Q: What is the target?

A: It is the acid stress protein IbaG from Enterobacterales, and the binder is an antibody Fv.

Q: These are the starting sequences.

Target: MENHEIQTVLMNALSLQEAHVSGDGSHFQVIAVGEVFDGMSRVKKQQAVYGPLAEYIADNRIHALSIKAYTPQEWARDRKLNGF

Starting Fv: VH: EVQLQESGPSLVKPSQTLSLTCSVTGDSVSLNRLSWIRKFPGNKLEYMGYIDLDGSIAYHPSLKSRISITRDTSKNQHYLQLSSVTTEDTATYYCANDHTGYWGEGTLVTVSA VL: DIVLTQSPATLSVTPGDSVSLSCRASQSVGLALHWYQQKSHESPRLLIKYSFIQASGIPSRFSGSGSGTDFTLSINSVETEDFGMYFCQQSLKSPFTFGGGTKLEIK

In silico complex, binder last:
């Protein structure tokens, strides 16, 4: 899968405000920013992002995935630390 | 507003090919996982298959020999073809976007001699 | 195929009651379990995705929980517009499958 395809899947499935995907076609890094994460623990946010991608991992379209998930408020604070 | 609308014949004879079109407005077929689901008499739902945004396809194994799901990005449509139909293929057919959870209105297809 | 078994088949309640609907998978589906509502003559409407995430525009009285093989849809204080059919669906392993449904009806 390509970075923009993973971005599109996540934006659609979770109604995210932003998604930033980098990777080499098999190992991907995801930053997801969405109001859906409000009130969630760190573990629950990661589970929410993993959900829409789980089948792609199971059928080897994604080999490895690292996730950072933020509310828009958290992202406004942390975006520069991630190079944005 | 995102909308999906099924179209095609309501009556098909046994052994023929059922062909359905899903017309999508407010979103792009090339950016979504698009699926076909059918509801049999008696309220049983069957997930028939999908075409994903990367062009990959998955079909229900029991349908694999007679199903084809395709898309046309210039018309913003996706299609179901089911060959060699029998009366057991009588159902309401829906197209859907798997990630947003939006479904079309459905179209009843009756297979009858 | 992963079989999803919903129980009860029919649930009769009075508006204002709180209820739970069960979906059990024949093998683990992780969190890839979704809940749909379908009213007479309407298309299915997604309520809960990935076990616990509310779909857009869904009232807060609907919630979901569970992982692996046992899943629950909860409706706090059922309203008259909530009566209808409820289906679970798994999307971990092809072929994706639906449960047989639970009918929620007025007592």
């Amino acid at each position: 899968m390509e970075n923009h395809e993973i971005q599109t899947v996540l934006m659609n499935a979770l109604s995210l405000q932003e998604a930033h995907v980098s990777g080499d076609g098999s190992h991907f890094q995801v930053i997801a920013v969405g109001e859906v994460f409000d009130g969630m623990s760190r573990v629950k946010k990661q589970q929410a992002v993993y959900g829409p991608l789980a089948e792609y991992i199971a059928d080897n379209r994604i080999h490895a995935l690292s996730i950072k998930a933020y509310t828009p408020q958290e992202w406004a604070r942390d975006r520069k630390l991630n190079g944005f | 507003e995102v909308q999906l609308q099924e179209s095609g014949p309501s009556l098909v004879k046994p052994s023929q090919t059922l062909s359905l079109t899903c017309s999508v407005t407010g979103d792009s077929v090339s950016l979504n996982r698009l699926s076909w689901i059918r509801k049999f008499p008696g309220n049983k739902l069957e997930y028939m298959g999908y075409i994903d945004l990367d062009g990959s396809i998955a079909y229900h194994p029991s349908l694999k020999s007679r199903i084809s799901i395709t898309r046309d990005t210039s018309k913003n449509q996706h299609y179901l073809q089911l060959s060699s139909v029998t009366t057991e293929d009588t159902a309401t057919y829906y197209c859907a976007n798997d990630h947003t959870g939006y479904w079309g209105e459905g179209t009843l297809v009756t297979v009858s001699a | 195929d992963i079989v999803l078994t919903q129980s009860p088949a029919t649930l009769s309640v009075t508006p204002g009651d709180s209820v739970s609907l069960s979906c059990r998978a024949s093998q683990s589906v992780g969190l890839a379990l979704h809940w749909y509502q379908q009213k007479s003559h309407e298309s299915p409407r997604l309520l809960i995705k990935y076990s616990f995430i509310q779909a857009s525009g869904i009232p807060s009285r609907f919630s979901g929980s569970g992982s692996g093989t046992d899943f629950t849809l909860s409706i706090n204080s059922v309203e008259t517009e909530d009566f209808g059919m409820y289906f679970c669906q798994q999307s971990l392993k092809s072929p994706f499958t639906f449960g047989g449904g639970t009918k929620l009806e007025i007592k």

Where is the site?

A: It is mostly helical, taking in a stretch from E5 to L14 and another from K44 to A58, along with M40 and R61 in loops. Target residues carry no prefix, while H: and L: mark the binder's heavy and light chains, each numbered sequentially. All structures and outcomes here come from computation, not from experiment.

Q: Each round tests a substitution on the incumbent, the best design so far. What does L:Y50→I do?

A: Predicted affinity falls sharply. In CDR-L2, the tyrosine lies against target G51 and P52, and with isoleucine the complex has no reliable modelled arrangement. Glycine leaves the helix backbone exposed, and proline offers a ring, a surface that probably suits a flat aromatic group better than a branched one.

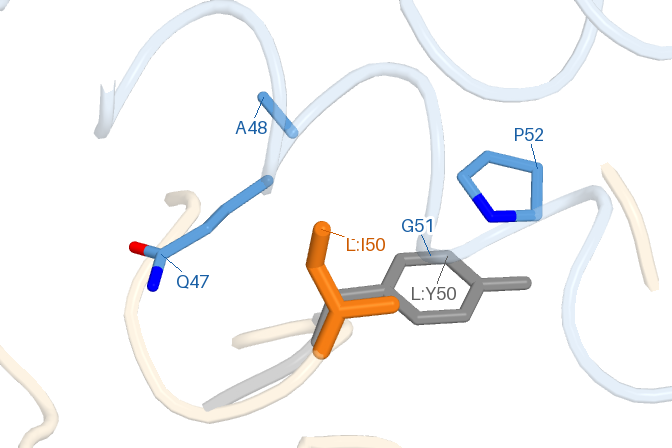
L:Y50→I is overlaid on the earlier pose near Q47, A48, G51 and P52, with the old side chain gray, the new one orange and target residues blue. These views use one predicted model apiece and draw its polar contacts as dashes; only those that persist from model to model count as bonds in the text.

Q: What about H:L53→M, in CDR-H2?

A: This lowers predicted affinity. Methionine touches E5, T8 and V9 just as leucine does, but hydrogen bonds disappear elsewhere, from the H:L31 backbone to N12 and from H:Y50 to R61. The longer, more flexible side chain may seat the neighbouring loops a little differently.

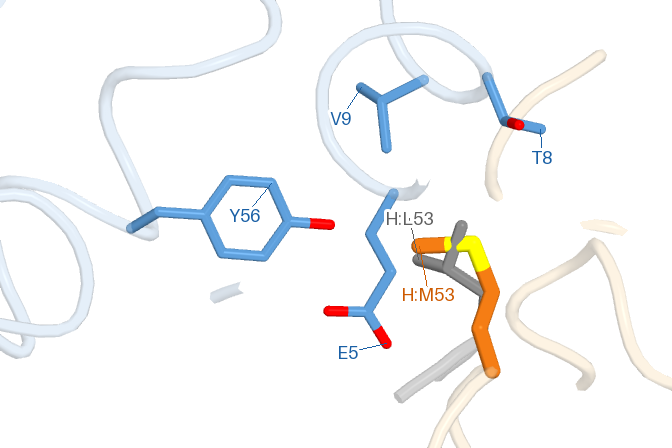
H:L53→M is shown with target E5, T8, V9 and Y56.

Q: And L:L31→K?

A: Predicted affinity falls. Both side chains rest against Q47 from CDR-L1, so the contacts do not explain the loss. One possibility is that lysine brings a charge to the interface without gaining a partner for it.

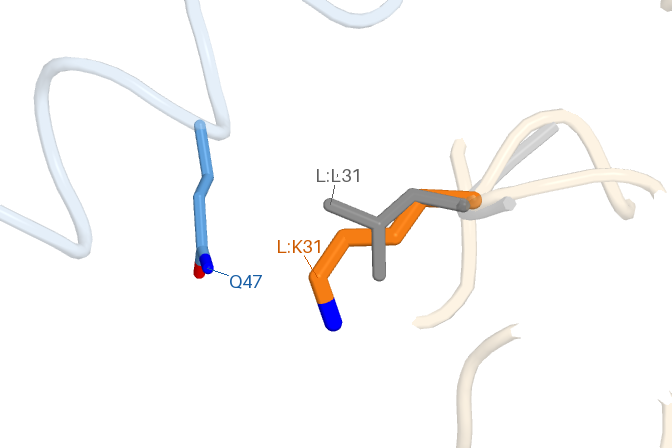
L:L31→K appears beside target Q47.

Q: How does L:Y50→M fare?

A: There is a steep fall in predicted affinity. Tyrosine's contact with G51 and P52 gives way to a binding geometry too uncertain to interpret. Methionine is hydrophobic and can adapt its shape, but that apparently cannot replace a rigid ring here.

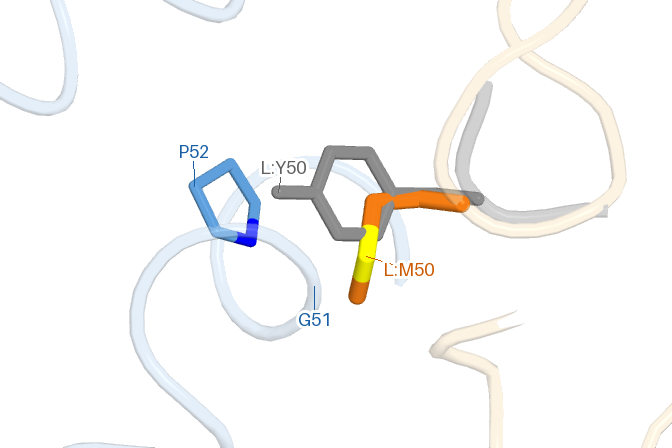
L:Y50→M is superimposed on the earlier pose, with target G51 and P52.

Q: What happens with L:Y50→A?

A: Again predicted affinity falls a long way, and the Fv cannot be placed with confidence. A methyl group would leave most of the tyrosine's space over G51 and P52 empty, which suggests that the contact is needed and the ring is no mere obstacle.

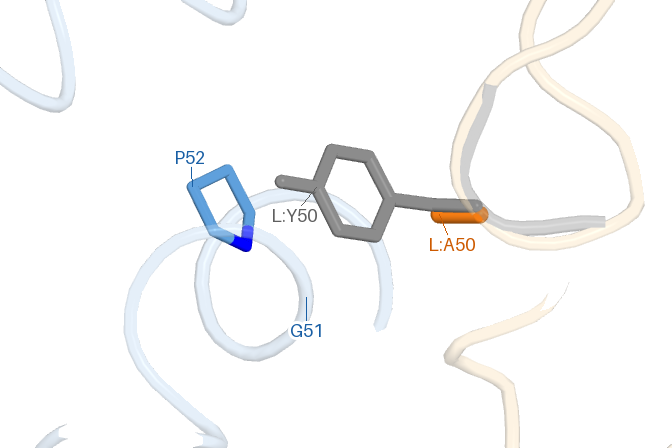
L:Y50→A is laid over the earlier pose next to target G51 and P52.

Q: What comes of H:R33→D, in CDR-H1?

A: Predicted affinity drops heavily. The arginine forms a salt bridge with E55 and a hydrogen bond to Y56, though it also sits near the like-charged R61. The variant yields no dependable structure of the complex. Aspartate might seem a match for R61, but it is much shorter and would probably repel E55.

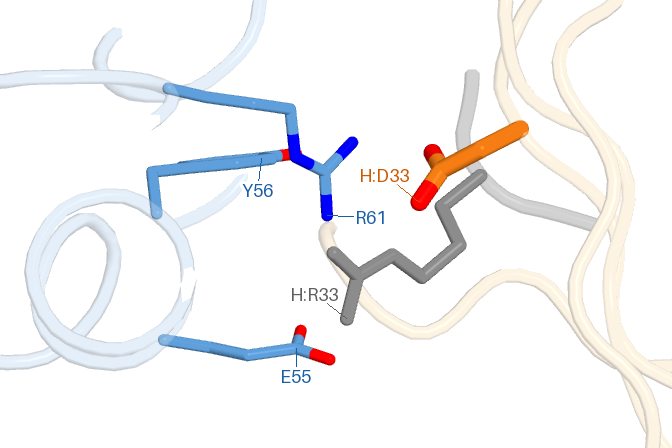
H:R33→D is overlaid on the earlier pose among target E55, Y56 and R61.

Q: What is the effect of H:H99→Y?

A: Predicted affinity rises, and this variant becomes the incumbent. The CDR-H3 histidine nestles against V9, N12 and A13. Tyrosine keeps those contacts and adds a hydrogen bond to Y56. Its longer reach probably accounts for the gain, letting it cover one helix while its hydroxyl engages another.

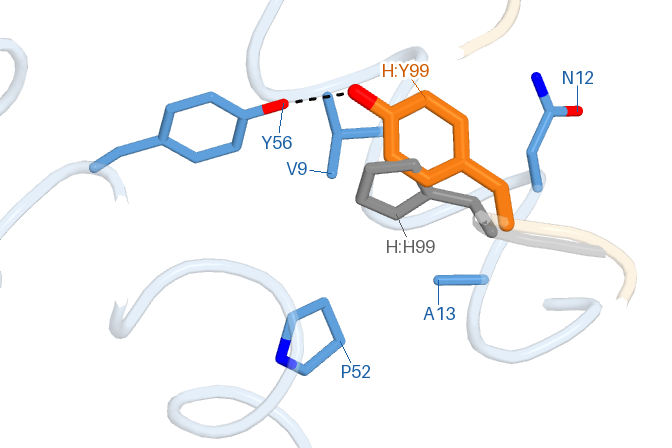
H:H99→Y is shown with target V9, N12, A13, P52 and Y56.

Q: With H:Y99 in place, what does H:R33→Y do?

A: It brings a large fall in predicted affinity. Where arginine holds E55 and Y56, tyrosine leaves the docking unresolved. It can donate a hydrogen bond but cannot form a salt bridge. Since both an acidic and a neutral replacement fare badly, the long, positive side chain seems to matter more than any repulsion from R61.

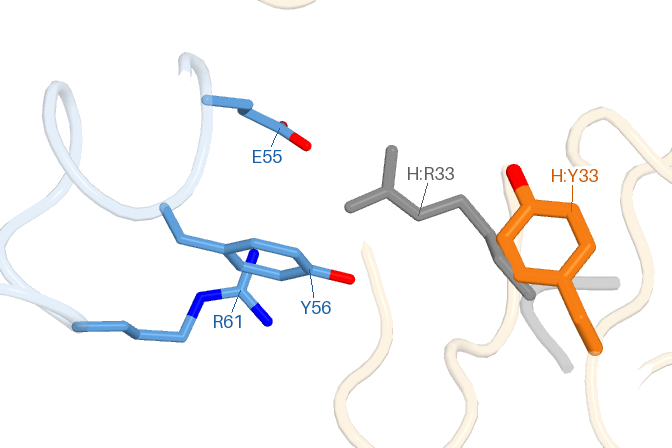
H:R33→Y is superimposed on the earlier pose, with target E55, Y56 and R61.

Q: And H:S56→E, in CDR-H2?

A: Predicted affinity falls sharply. Serine hydrogen-bonds to R61, and although glutamate could in principle pair with that arginine, no trustworthy arrangement emerges. The cause is uncertain. The loop already carries H:D52 and H:D54, and target D59 is nearby, so another, longer acid may crowd the area with negative charge.

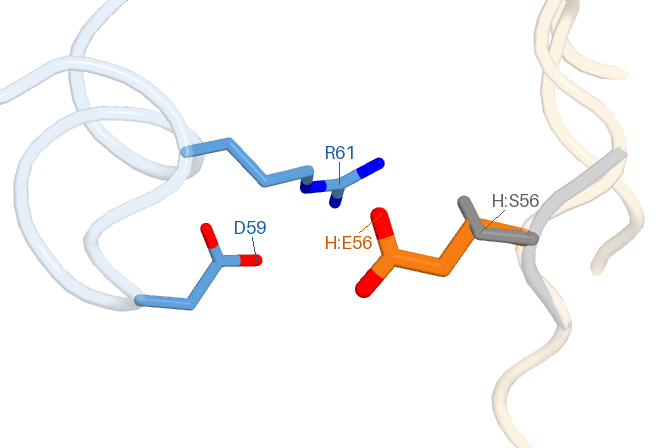
H:S56→E is laid over the earlier pose near target D59 and R61.

Q: How does L:Y50→W compare?

A: Predicted affinity is far lower than the incumbent's. Tryptophan still covers G51 and P52, but H:R33 loses its hydrogen bond to Y56. H:D54 also no longer sits close to the like-charged E5, evidently without making up the loss. The bulkier ring may shift the whole Fv. Taken with isoleucine, methionine and alanine, this suggests a need for tyrosine's particular size and shape.

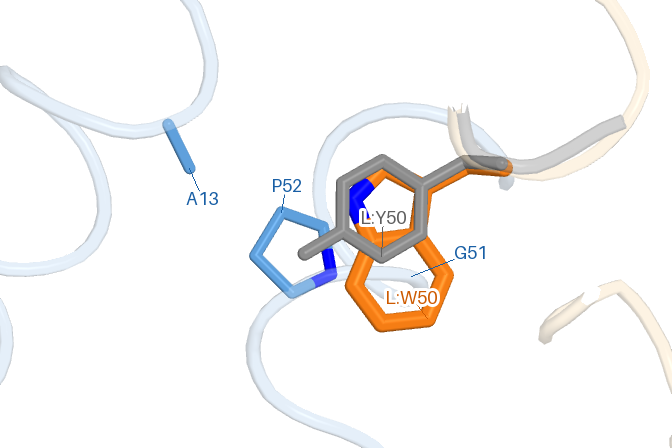
L:Y50→W appears with target A13, G51 and P52.

Q: What about L:F96→H, in CDR-L3?

A: Predicted affinity rises, making this the new incumbent. Phenylalanine only leans against E55, whereas histidine keeps that contact and hydrogen-bonds to it too. H:Y50 gives up its own hydrogen bond to E55, so the glutamate exchanges partners. The benefit plausibly comes from having a polar ring beside the carboxylate in place of a nonpolar one.

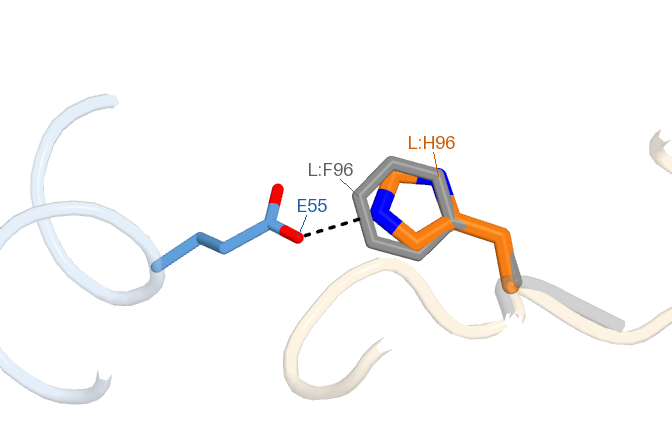
L:F96→H is shown beside target E55.

Q: On the design with H:Y99 and L:H96, what does L:G30→E do?

A: Predicted affinity is essentially unchanged, so the incumbent stays. The CDR-L1 glycine has no persistent contact with the target, and glutamate only grazes target Y50 and A54. Neither offers a positive charge, so the added side chain seems to have little to gain.

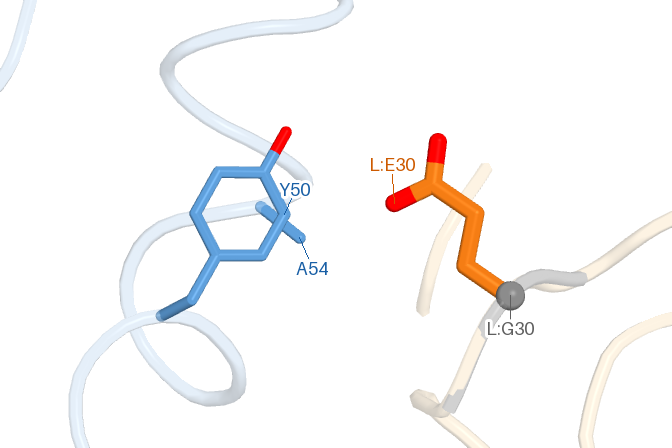
L:G30→E appears with target Y50 and A54.

Q: What happens with H:S56→T?

A: Predicted affinity holds about level, and the substitution is not kept. Threonine preserves serine's hydrogen bond to R61 and adds some nonpolar contact with it. Set against the glutamate result, this suggests that a small, neutral hydroxyl side chain suits the position, with or without an extra methyl group.

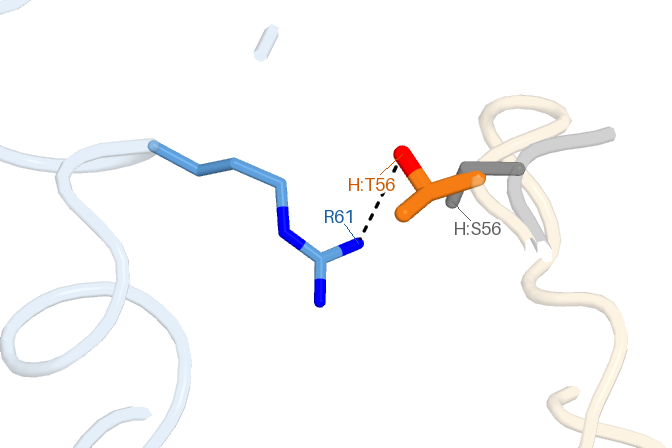
H:S56→T is shown next to target R61.

Q: And H:A58→S?

A: It makes no appreciable difference to predicted affinity, and alanine remains. Neither residue keeps in touch with the target from this part of CDR-H2, so the new hydroxyl has no partner across the interface.

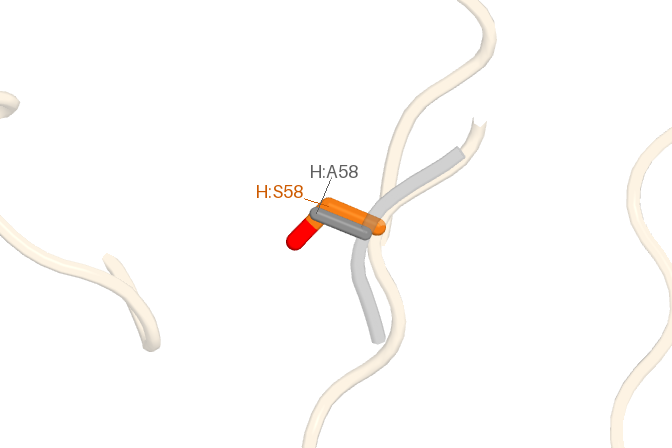
H:A58→S is shown with no target residue near enough to draw.

Q: How does L:L92→I fare?

A: Predicted affinity stays about the same, as the incumbent does. Leucine and isoleucine both sit against A54 from CDR-L3. That small nonpolar contact appears indifferent to where the side chain branches.

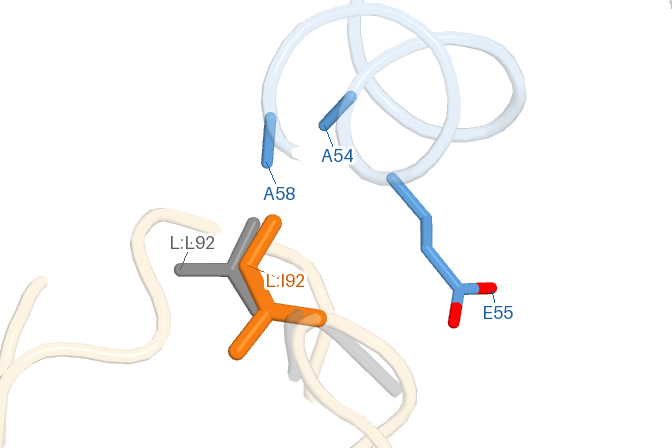
L:L92→I appears with target A54, E55 and A58.

Q: What comes of H:T100→I?

A: Predicted affinity hardly moves, and threonine is retained. Either residue merely brushes N12 from CDR-H3, so extra hydrophobic surface probably finds little to cover.

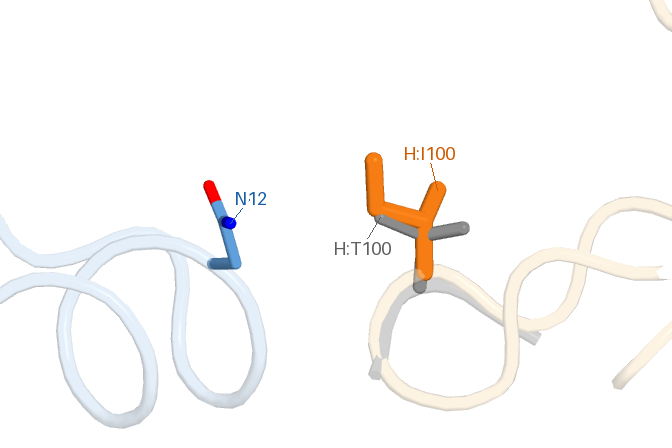
H:T100→I is shown near target N12.

Q: Which design is best overall?

A: It is the one carrying H:H99→Y and L:F96→H. Its predicted affinity is far above that of the starting Fv, and its interface is modelled with confidence.

Final Fv: VH: EVQLQESGPSLVKPSQTLSLTCSVTGDSVSLNRLSWIRKFPGNKLEYMGYIDLDGSIAYHPSLKSRISITRDTSKNQHYLQLSSVTTEDTATYYCANDYTGYWGEGTLVTVSA VL: DIVLTQSPATLSVTPGDSVSLSCRASQSVGLALHWYQQKSHESPRLLIKYSFIQASGIPSRFSGSGSGTDFTLSINSVETEDFGMYFCQQSLKSPHTFGGGTKLEIK

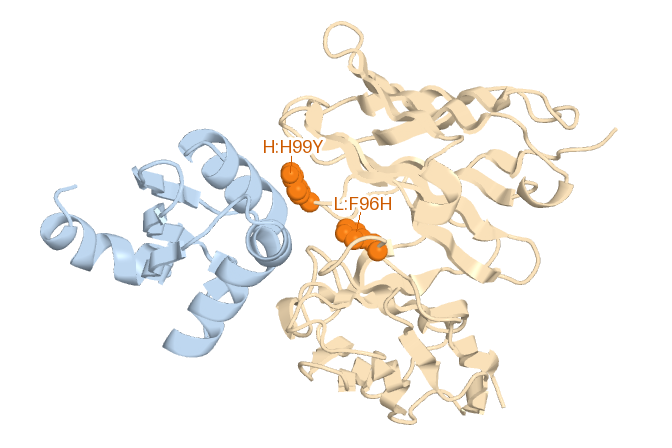
The whole final complex is shown with the target pale blue, the binder pale orange and the side chains that differ from the start as orange spheres.

Q: What does this target want from a binder?

A: Around E55 and Y56, the predictions favor polar partners with the reach to engage them: arginine at H:33 for both, histidine at L:96 for E55, and tyrosine at H:99, which bonds to Y56 while covering V9, N12 and A13. They favor tyrosine at L:50 over G51 and P52, serine or threonine at H:56 for R61, and leucine at H:53 and L:31 over the alternatives tried.

Other modelled contacts are not tested by substitution. H:D52 engages Y56 and R61, H:Y50 bonds to R61, and H:N32 and the H:L31 backbone hold N12. L:K49 bonds to the A13 backbone, L:F52 covers M40, K44, Q47 and A48, and L:I53 also meets A48.

The predictions argue most strongly against replacing L:Y50, even with a larger ring, removing the positive charge at H:33, or putting glutamate at H:56. The changes tried at L:30, L:92, H:58 and H:100 are tolerated but bring no predicted gain. What the predictions favor is a side chain that keeps its existing packing and adds a hydrogen bond to E55 or Y56.